# Reading the interface of a minibinder and a DNA repair protein

A tryptophan, with its broad indole ring, sits at the start of one helix in the site we are examining. It belongs to our target, a DNA alkylation repair protein from Bacteroidales, possibly just one domain of it.

Target sequence: MLRGGRLWGYLINLEKCSLDERLAMLTRYVPVLDNWAVCDSYCAHAKWMTRADKVALWAFLERWFDSEREFEVRFAVVVAMCYFLNEEWLDKVYERINSLYFGRIKSKYKTVKGKPKVAQQGTVQGAEPYYVRMGVAWLLATALAKFPDQTRAYVRSSNLPEDVVKLYVRKARESFRTRTVEAV

Starting binder, 70 residues in three helices: MSEEEEEYEEAVKEELRELLDQLDEAEDNGEDPEIGIELFEKIVELQEENPDILHPPFQFEIMDRIVRKN

In silico complex, binder last:
């Protein structure tokens, strides 16, 4: 289609419609996400989520958290980071991140020396979805800035893979807001 | 990292900040949606062209105003 998915997400954000209608459009849009720039930019400009019914929105995210496709899971992670890192939802976010099954997520990327590289065609590298792992690390570093005590307590008790925890510590050291805050 | 590399990285980050400010302004002023679509496309393209500079960790700084509101 000449009107591919890159720009359609922004139009969804502008539409004057009910929450149900918007979530129906998103159900068709989220599966077309295939890179971090479009995914993250869409989420950052979905400002209607600030005022949306959070119970309904969270219920909508659950299917994407459960997805096998890297950018569907990343979509859920980034939305949670943008709109759910608050006292009401923080514990649910922690619980959901802790229960992610990284091993079932299919990715065309792998990590080589700390950077994403496209995996070889025909090779399934599903154990280490880079953009989901980094998204979780980013979410936790963001949470550390807002909720330092709770985030440290969560990370200490979590079932997160060791490499995700290492990415989180690195993210915390790279940000001026958190580089002087103990991450664990 | 050389001084030239640091200056280039800051210029790219500043360009992103300017585009984000322009998009916020266009939305706040109720400007024609085509203006917002064009700015959104430029923001995405800048990120795709500069993945080592504007990778998700840097977007953390830019997206902070959304995170703080929620």
């Amino acid at each position: 289609m000449l009107r591919g998915g890159r720009l359609w997400g922004y139009l969804i954000n502008l539409e004057k419609c009910s929450l149900d209608e918007r979530l129906a459009m998103l159900t068709r849009y989220v599966p077309v996400l295939d890179n971090w720039a479009v995914c993250d930019s869409y989420c950052a400009h979905a400002k209607w989520m600030t005022r949306a019914d959070k119970v309904a929105l969270w219920a909508f995210l659950e299917r994407w958290f459960d997805s096998e496709r890297e950018f569907e899971v990343r979509f859920a992670v980034v939305v949670a980071m943008c709109y759910f890192l608050n006292e009401e939802w923080l514990d649910k976010v922690y619980e959901r991140i802790n229960s992610l099954y990284f091993g079932r997520i299919k990715s065309k990327y792998k990590t080589v020396k700390g950077k994403p590289k496209v995996a070889q065609q025909g090779t399934v590298q599903g154990a280490e979805p880079y953009y989901v792992r980094m998204g979780v690390a980013w979410l936790l570093a963001t949470a550390l800035a807002k909720f330092p005590d709770q985030t440290r307590a969560y990370v200490r008790s979590s079932n997160l893979p060791e490499d995700v925890v290492k990415l989180y510590v690195r993210k915390a050291r790279e940000s001026f807001r958190t580089r002087t805050v103990e991450a664990v | 990292m050389s001084e030239e590399e640091e200056e280039y990285e800051e210029a790219v980050k500043e360009e992103l900040r300017e585009l984000l400010d322009q998009l916020d302004e266009a939305e706040d002023n109720g400007e024609d949606p085509e203006i917002g679509i064009e700015l959104f496309e430029k923001i995405v393209e800048l990120q795709e062209e500069n993945p080592d500079i504007l990778h998700p960790p840097f977007q953390f700084e830019i997206m902070d105003r959304i995170v703080r509101k929620n």

Every structure and every effect on binding here is a computed prediction, with nothing measured. Each design is compared with the parent sequence, the best one so far. Replacements are always in the binder, and the partners they touch are in the target.

## Along the three helices

What does I37M/H55K do? In helix 2, I37 rests against target Y10 and L11, while H55 in helix 3 only grazes W36, Y131 and M134. The design ranks far worse, and the binder can no longer be placed reliably. Lysine may be ill-suited to that hydrophobic patch, but we cannot separate its effect from the methionine's.

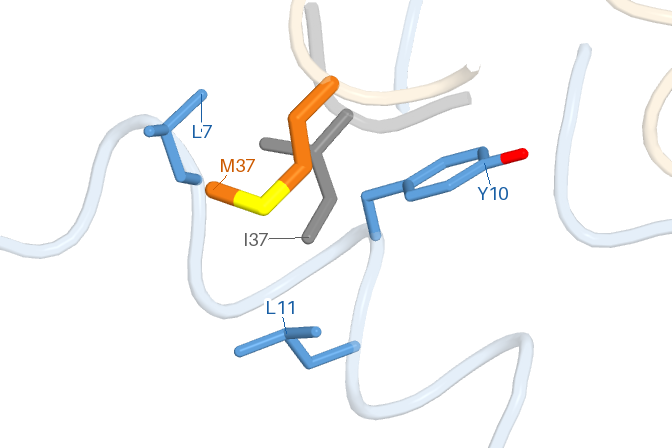
I37M is overlaid on the parent pose near L7, Y10 and L11, with the old side chain gray, the new one orange and target residues blue. In every panel, a dashed line is a polar contact in that particular model; the description keeps to bonds found in a majority of the models.

How about L23A/P56K? L23, in helix 1, lies against target Y10 and H45, and P56, in helix 3, has no lasting partner. Computed binding goes down sharply, with no dependable pose. Alanine removes hydrophobic surface and lysine brings positive charge near target R170 and K171, so either could be responsible.

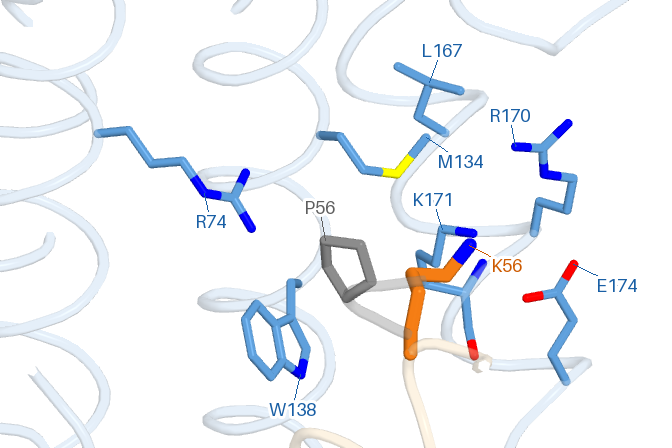
P56K is overlaid on the parent pose near target R170, K171 and E174.

What if H55Y changes that lightly touching histidine beside target W36, Y131 and M134? The design is predicted to bind far more tightly and becomes the parent sequence. Y55 settles against those residues and hydrogen-bonds to R74, probably because its larger ring fills space that histidine leaves open. Binder F58 also gains contact with W36 and D40, though some contacts elsewhere are lost.

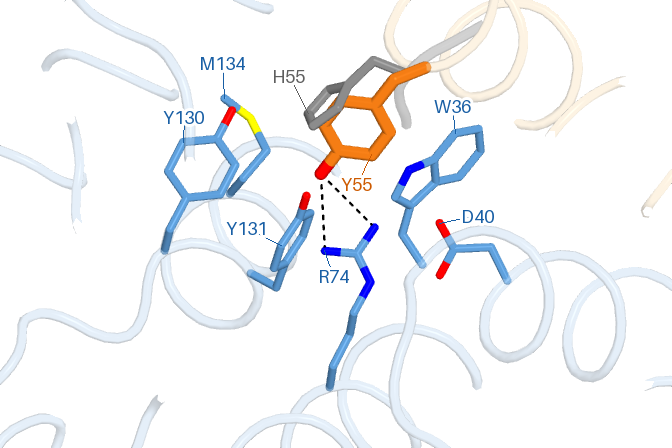
H55Y is shown among target W36, R74, Y131 and M134.

## Helices 1 and 2 beside target Y10 and H45

Where does F40H/E45D take us? Both positions are in helix 2, where F40 nestles among target L7, Y10, S41, Y42 and H45, and E45 has no regular contact. The design ranks far worse, and its placement is uncertain. The heavily engaged phenylalanine is the natural suspect, although this pair cannot establish that.

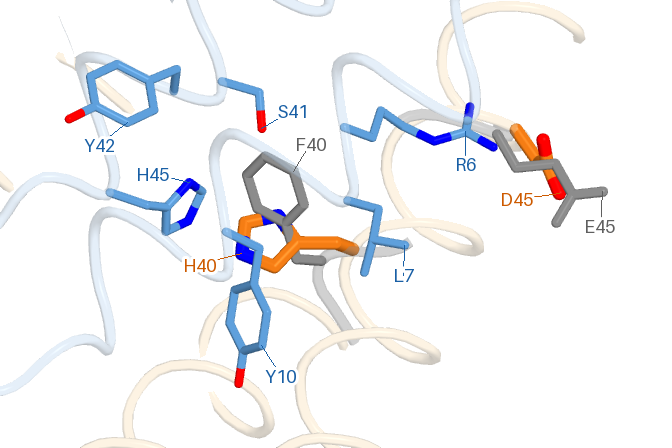
F40H/E45D is shown with target L7, Y10, Y42 and H45.

And F40H alone, in that same pocket? Again it is predicted to bind far worse, without a trustworthy pose, so this replacement is enough to do the damage. Histidine is aromatic, but it is smaller and more polar, and likely a poor match for the target's leucine and tyrosines.

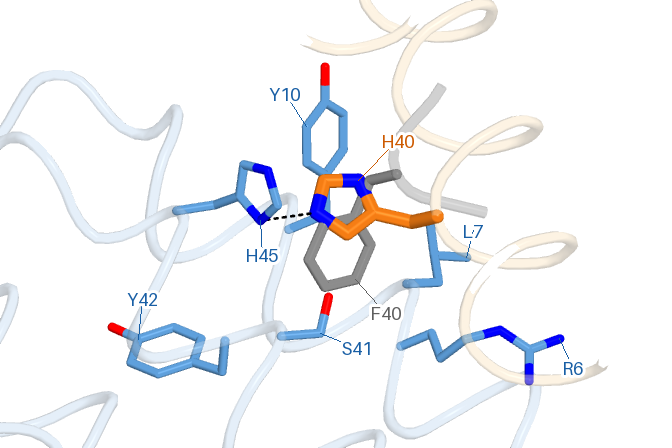
F40H is shown beside target Y10, S41, Y42 and H45.

What happens with L23Y, whose leucine now touches only target H45? Computed binding drops steeply, and no reliable complex emerges. A rigid tyrosine may not fit where the leucine does, though we have no dependable contacts to check that against.

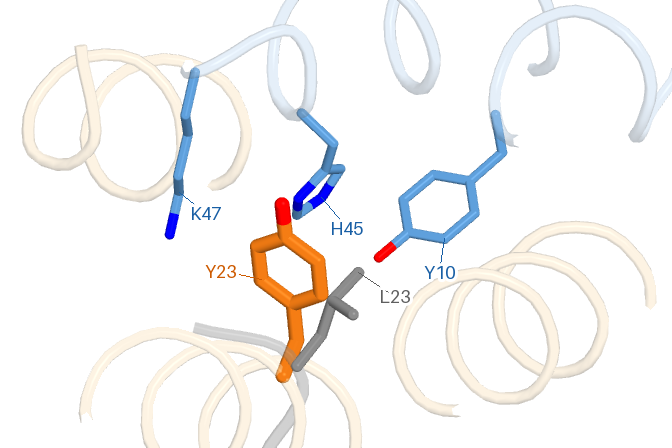
L23Y is overlaid on the parent pose near target Y10, H45 and K47.

## Helix 3 from target W36 to K146

What do we expect of Q59Y/F60H? Q59 lies against target W138, forms a backbone hydrogen bond with it and also hydrogen-bonds to K171. F60 covers K171, E174 and S175. The design ranks far worse, with its position on the target unresolved. Losing the glutamine's amide or the phenylalanine's nonpolar face could each account for this.

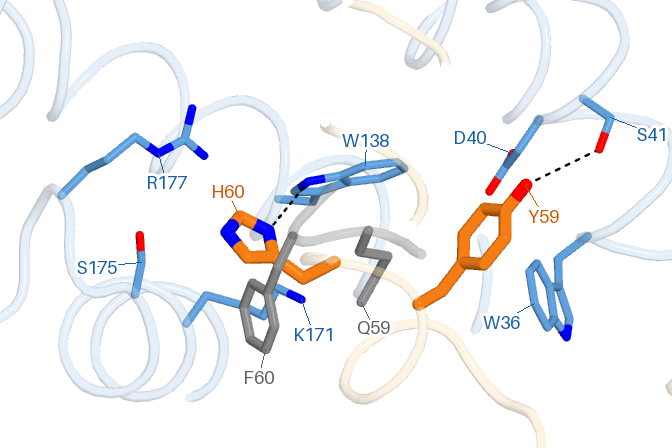
Q59Y/F60H is shown with target W138, K171 and S175.

How does M63W/N70D fare? M63 fits against target A141, T142, S175 and T178, while N70, at the binder's tail, just brushes K146. It is predicted to bind more weakly. The pose shifts, with W63 meeting A44, V78, C82 and W138, D70 skimming T50, and binder F58 leaving W36. The bulky indole may force that move, but its effect is not isolated.

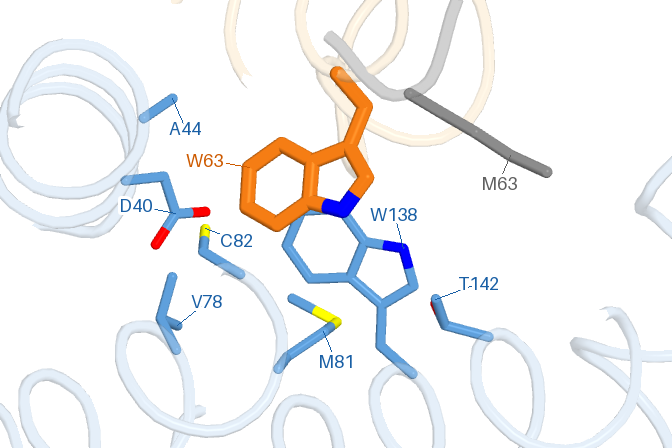
M63W is shown near target A44, V78, C82 and W138, with the old binder overlaid on the new pose.

What about Y55W, given that the tyrosine contacts target W36, Y131 and M134 and hydrogen-bonds to R74? Computed binding goes down by a large margin. W55 keeps W36 and Y131 but loses M134 and R74. Since tyrosine outranks both the smaller histidine and the larger tryptophan, shape seems to matter more than sheer size.

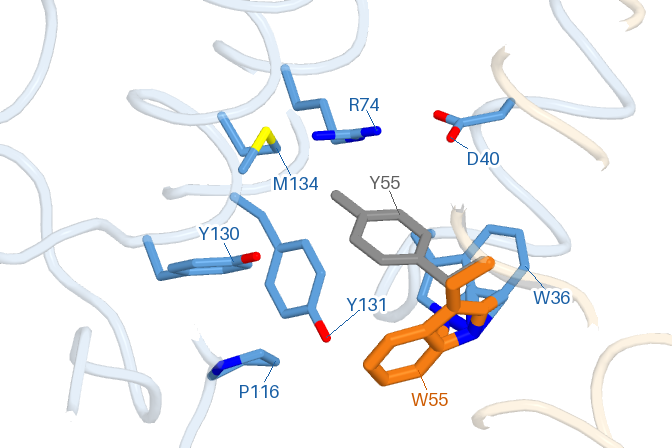
Y55W is shown among target W36, R74, Y131 and M134.

## The target's N-terminal helix and K47

What comes of I37L, where isoleucine touches target Y10, L11 and L14? The design ranks about the same, and the parent sequence stays. L37 retains Y10 and L11 while giving up L14. This patch apparently accepts either branched hydrocarbon.

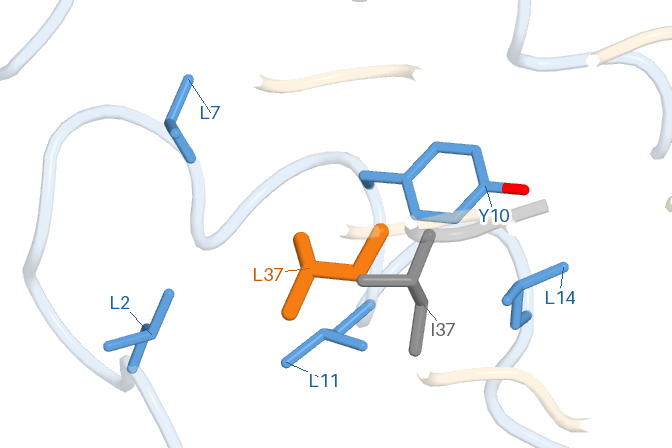
I37L is shown beside target Y10, L11 and L14.

What does D24W do in helix 1, where aspartate forms a salt bridge with target K47? It is predicted to bind much more weakly. W24 leans on K47 and hydrogen-bonds to H45, but the charge pair is gone, and binder Q59, F60 and M63 each lose an interaction. The ring's new contacts seem a poor trade for the salt bridge.

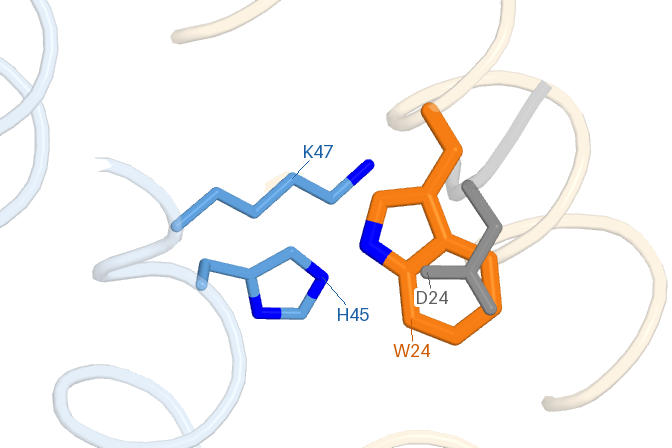
D24W is shown next to target H45 and K47.

And I37D, at the position facing target Y10, L11 and L14? It ranks far worse and yields no credible pose. Leucine is tolerated here, so the likely cost is stripping water from a carboxylate against a nonpolar surface that offers no opposite charge.

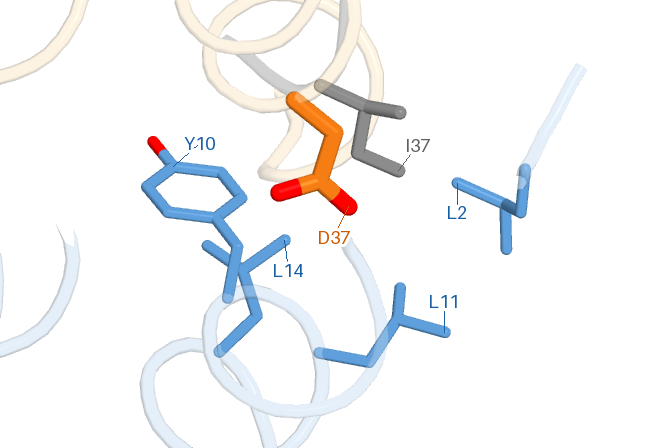
I37D is overlaid on the parent pose near target Y10, L11 and L14.

How does D24N/F40L compare, altering both the partner of target K47 and the ring among L7, Y10, S41, Y42 and H45? Computed binding falls a long way. N24 only skims H45 and K47, and L40 holds on to Y10 alone. A neutralized charge and an underfilled pocket both fit the earlier results, but we cannot divide the loss between them.

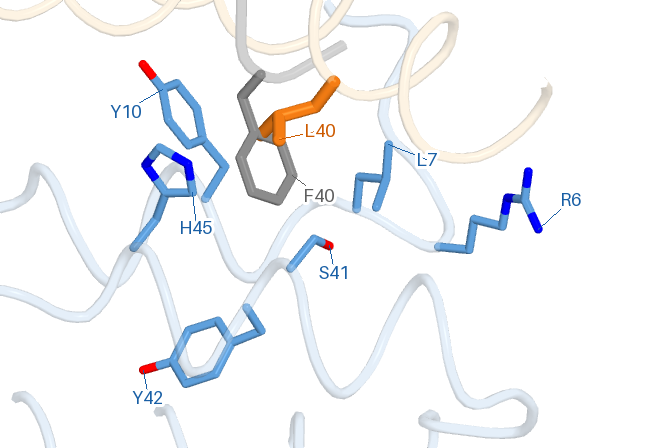
F40L is shown with target L7, Y10, Y42 and H45.

## Across the site from target L14 to R170

What follows from F58I, whose helix 3 phenylalanine lies against target W36 and D40? The design is predicted to bind far worse. I58 finds no consistent partner, the pose shifts, and binder F40 loses S41 and Y42. Isoleucine is hydrophobic too, so the ring's reach and flat face are probably what count.

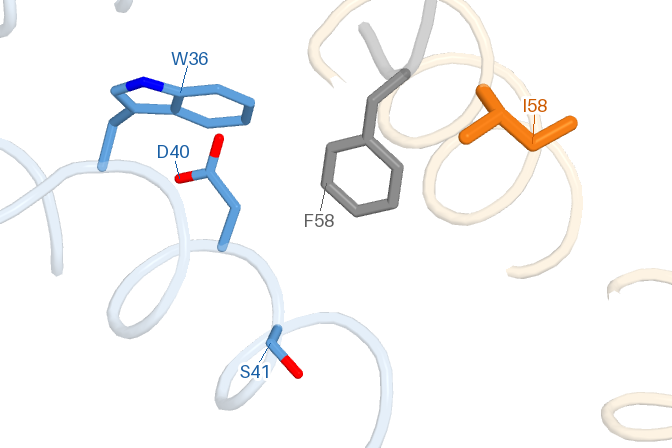
F58I is shown beside target W36, D40 and S41.

What about P33N/P56E? P33, in helix 2, makes only glancing contact with target L14, as P56 does with K171. Computed binding goes up, and this becomes the parent sequence. N33 sits against L14, and E56 forms a salt bridge with R170 despite the like charge of nearby E174. Binder E41 gains a salt bridge to R3, while Y55 loses its hydrogen bond to R74. The new charge pairs plausibly help, but neither replacement can take the credit alone.

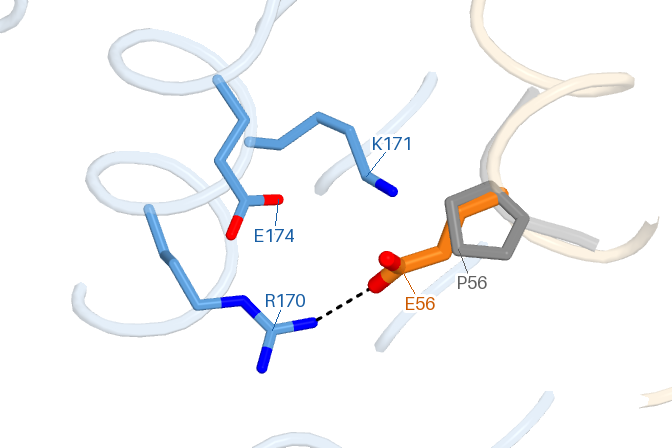
P56E is shown near target R170, K171 and E174.

How does L23Y/M63L do on this parent, where L23 touches target H45 and M63 contacts A141, T142, S175 and T178? It ranks far worse, with no settled placement. L23Y does the same by itself in the previous parent, so we learn little about M63L.

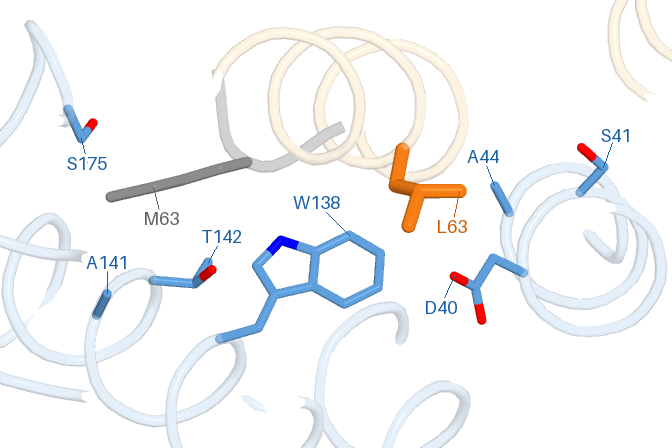
M63L is overlaid on the parent pose near target A141, T142 and S175.

And F40H/M63L, changing that same methionine along with the ring beside target Y10, S41, Y42 and H45? It is predicted to bind much worse. The binder shifts, H40 ends up against R6, and L63 moves to M81, C82 and W138. The earlier F40H result could explain the loss, leaving the leucine's own effect unknown.

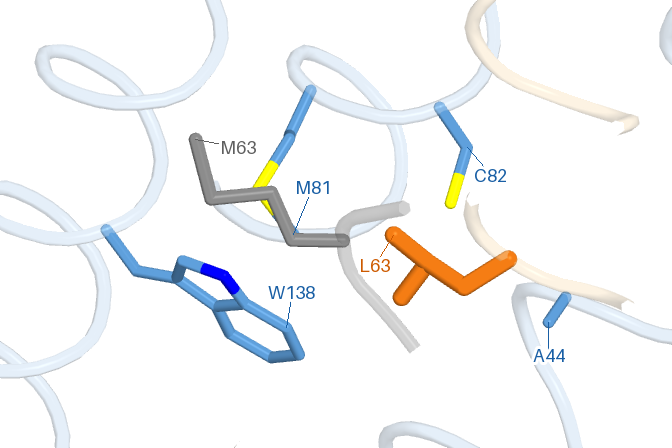
M63L is shown near target M81, C82 and W138, with the old binder overlaid on the new pose.

## The whole interface

The best design carries P33N/H55Y/P56E. It ranks far better than the start, and its interface is predicted with confidence.

Final sequence: MSEEEEEYEEAVKEELRELLDQLDEAEDNGEDNEIGIELFEKIVELQEENPDILYEPFQFEIMDRIVRKN

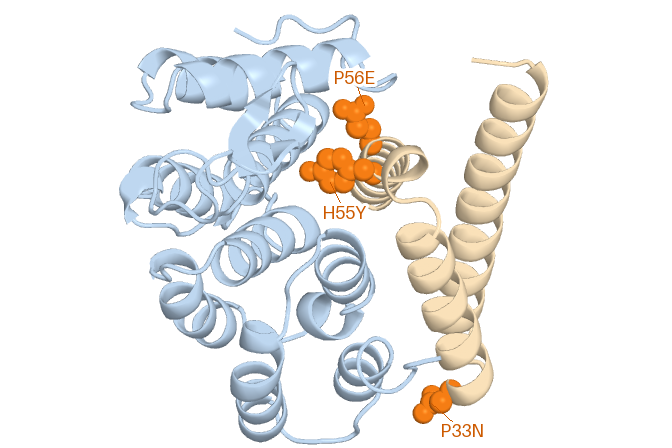
The final complex shows the target in pale blue, the binder in pale orange and the side chains that differ from the start as orange spheres.

What, then, does this target want? The predictions favor aromatic rings of particular shapes: tyrosine at binder position 55 against target W36, Y131 and M134, phenylalanine at 58 beside W36, and phenylalanine at 40 among Y10, Y42 and H45. They favor isoleucine or leucine at 37, leucine at 23 and an acid at 24 to pair with target K47.

With less certainty, because these positions change only in combination, they support keeping Q59, F60 and M63 along the target surface from W138 to T178, and adopting N33 with an E56 that reaches target R170.

They argue against a polar ring at 40, a carboxylate at 37, isoleucine at 58, and larger rings at 23, 24 or 55. Added bulk appears useful only where the target has a matching space for it.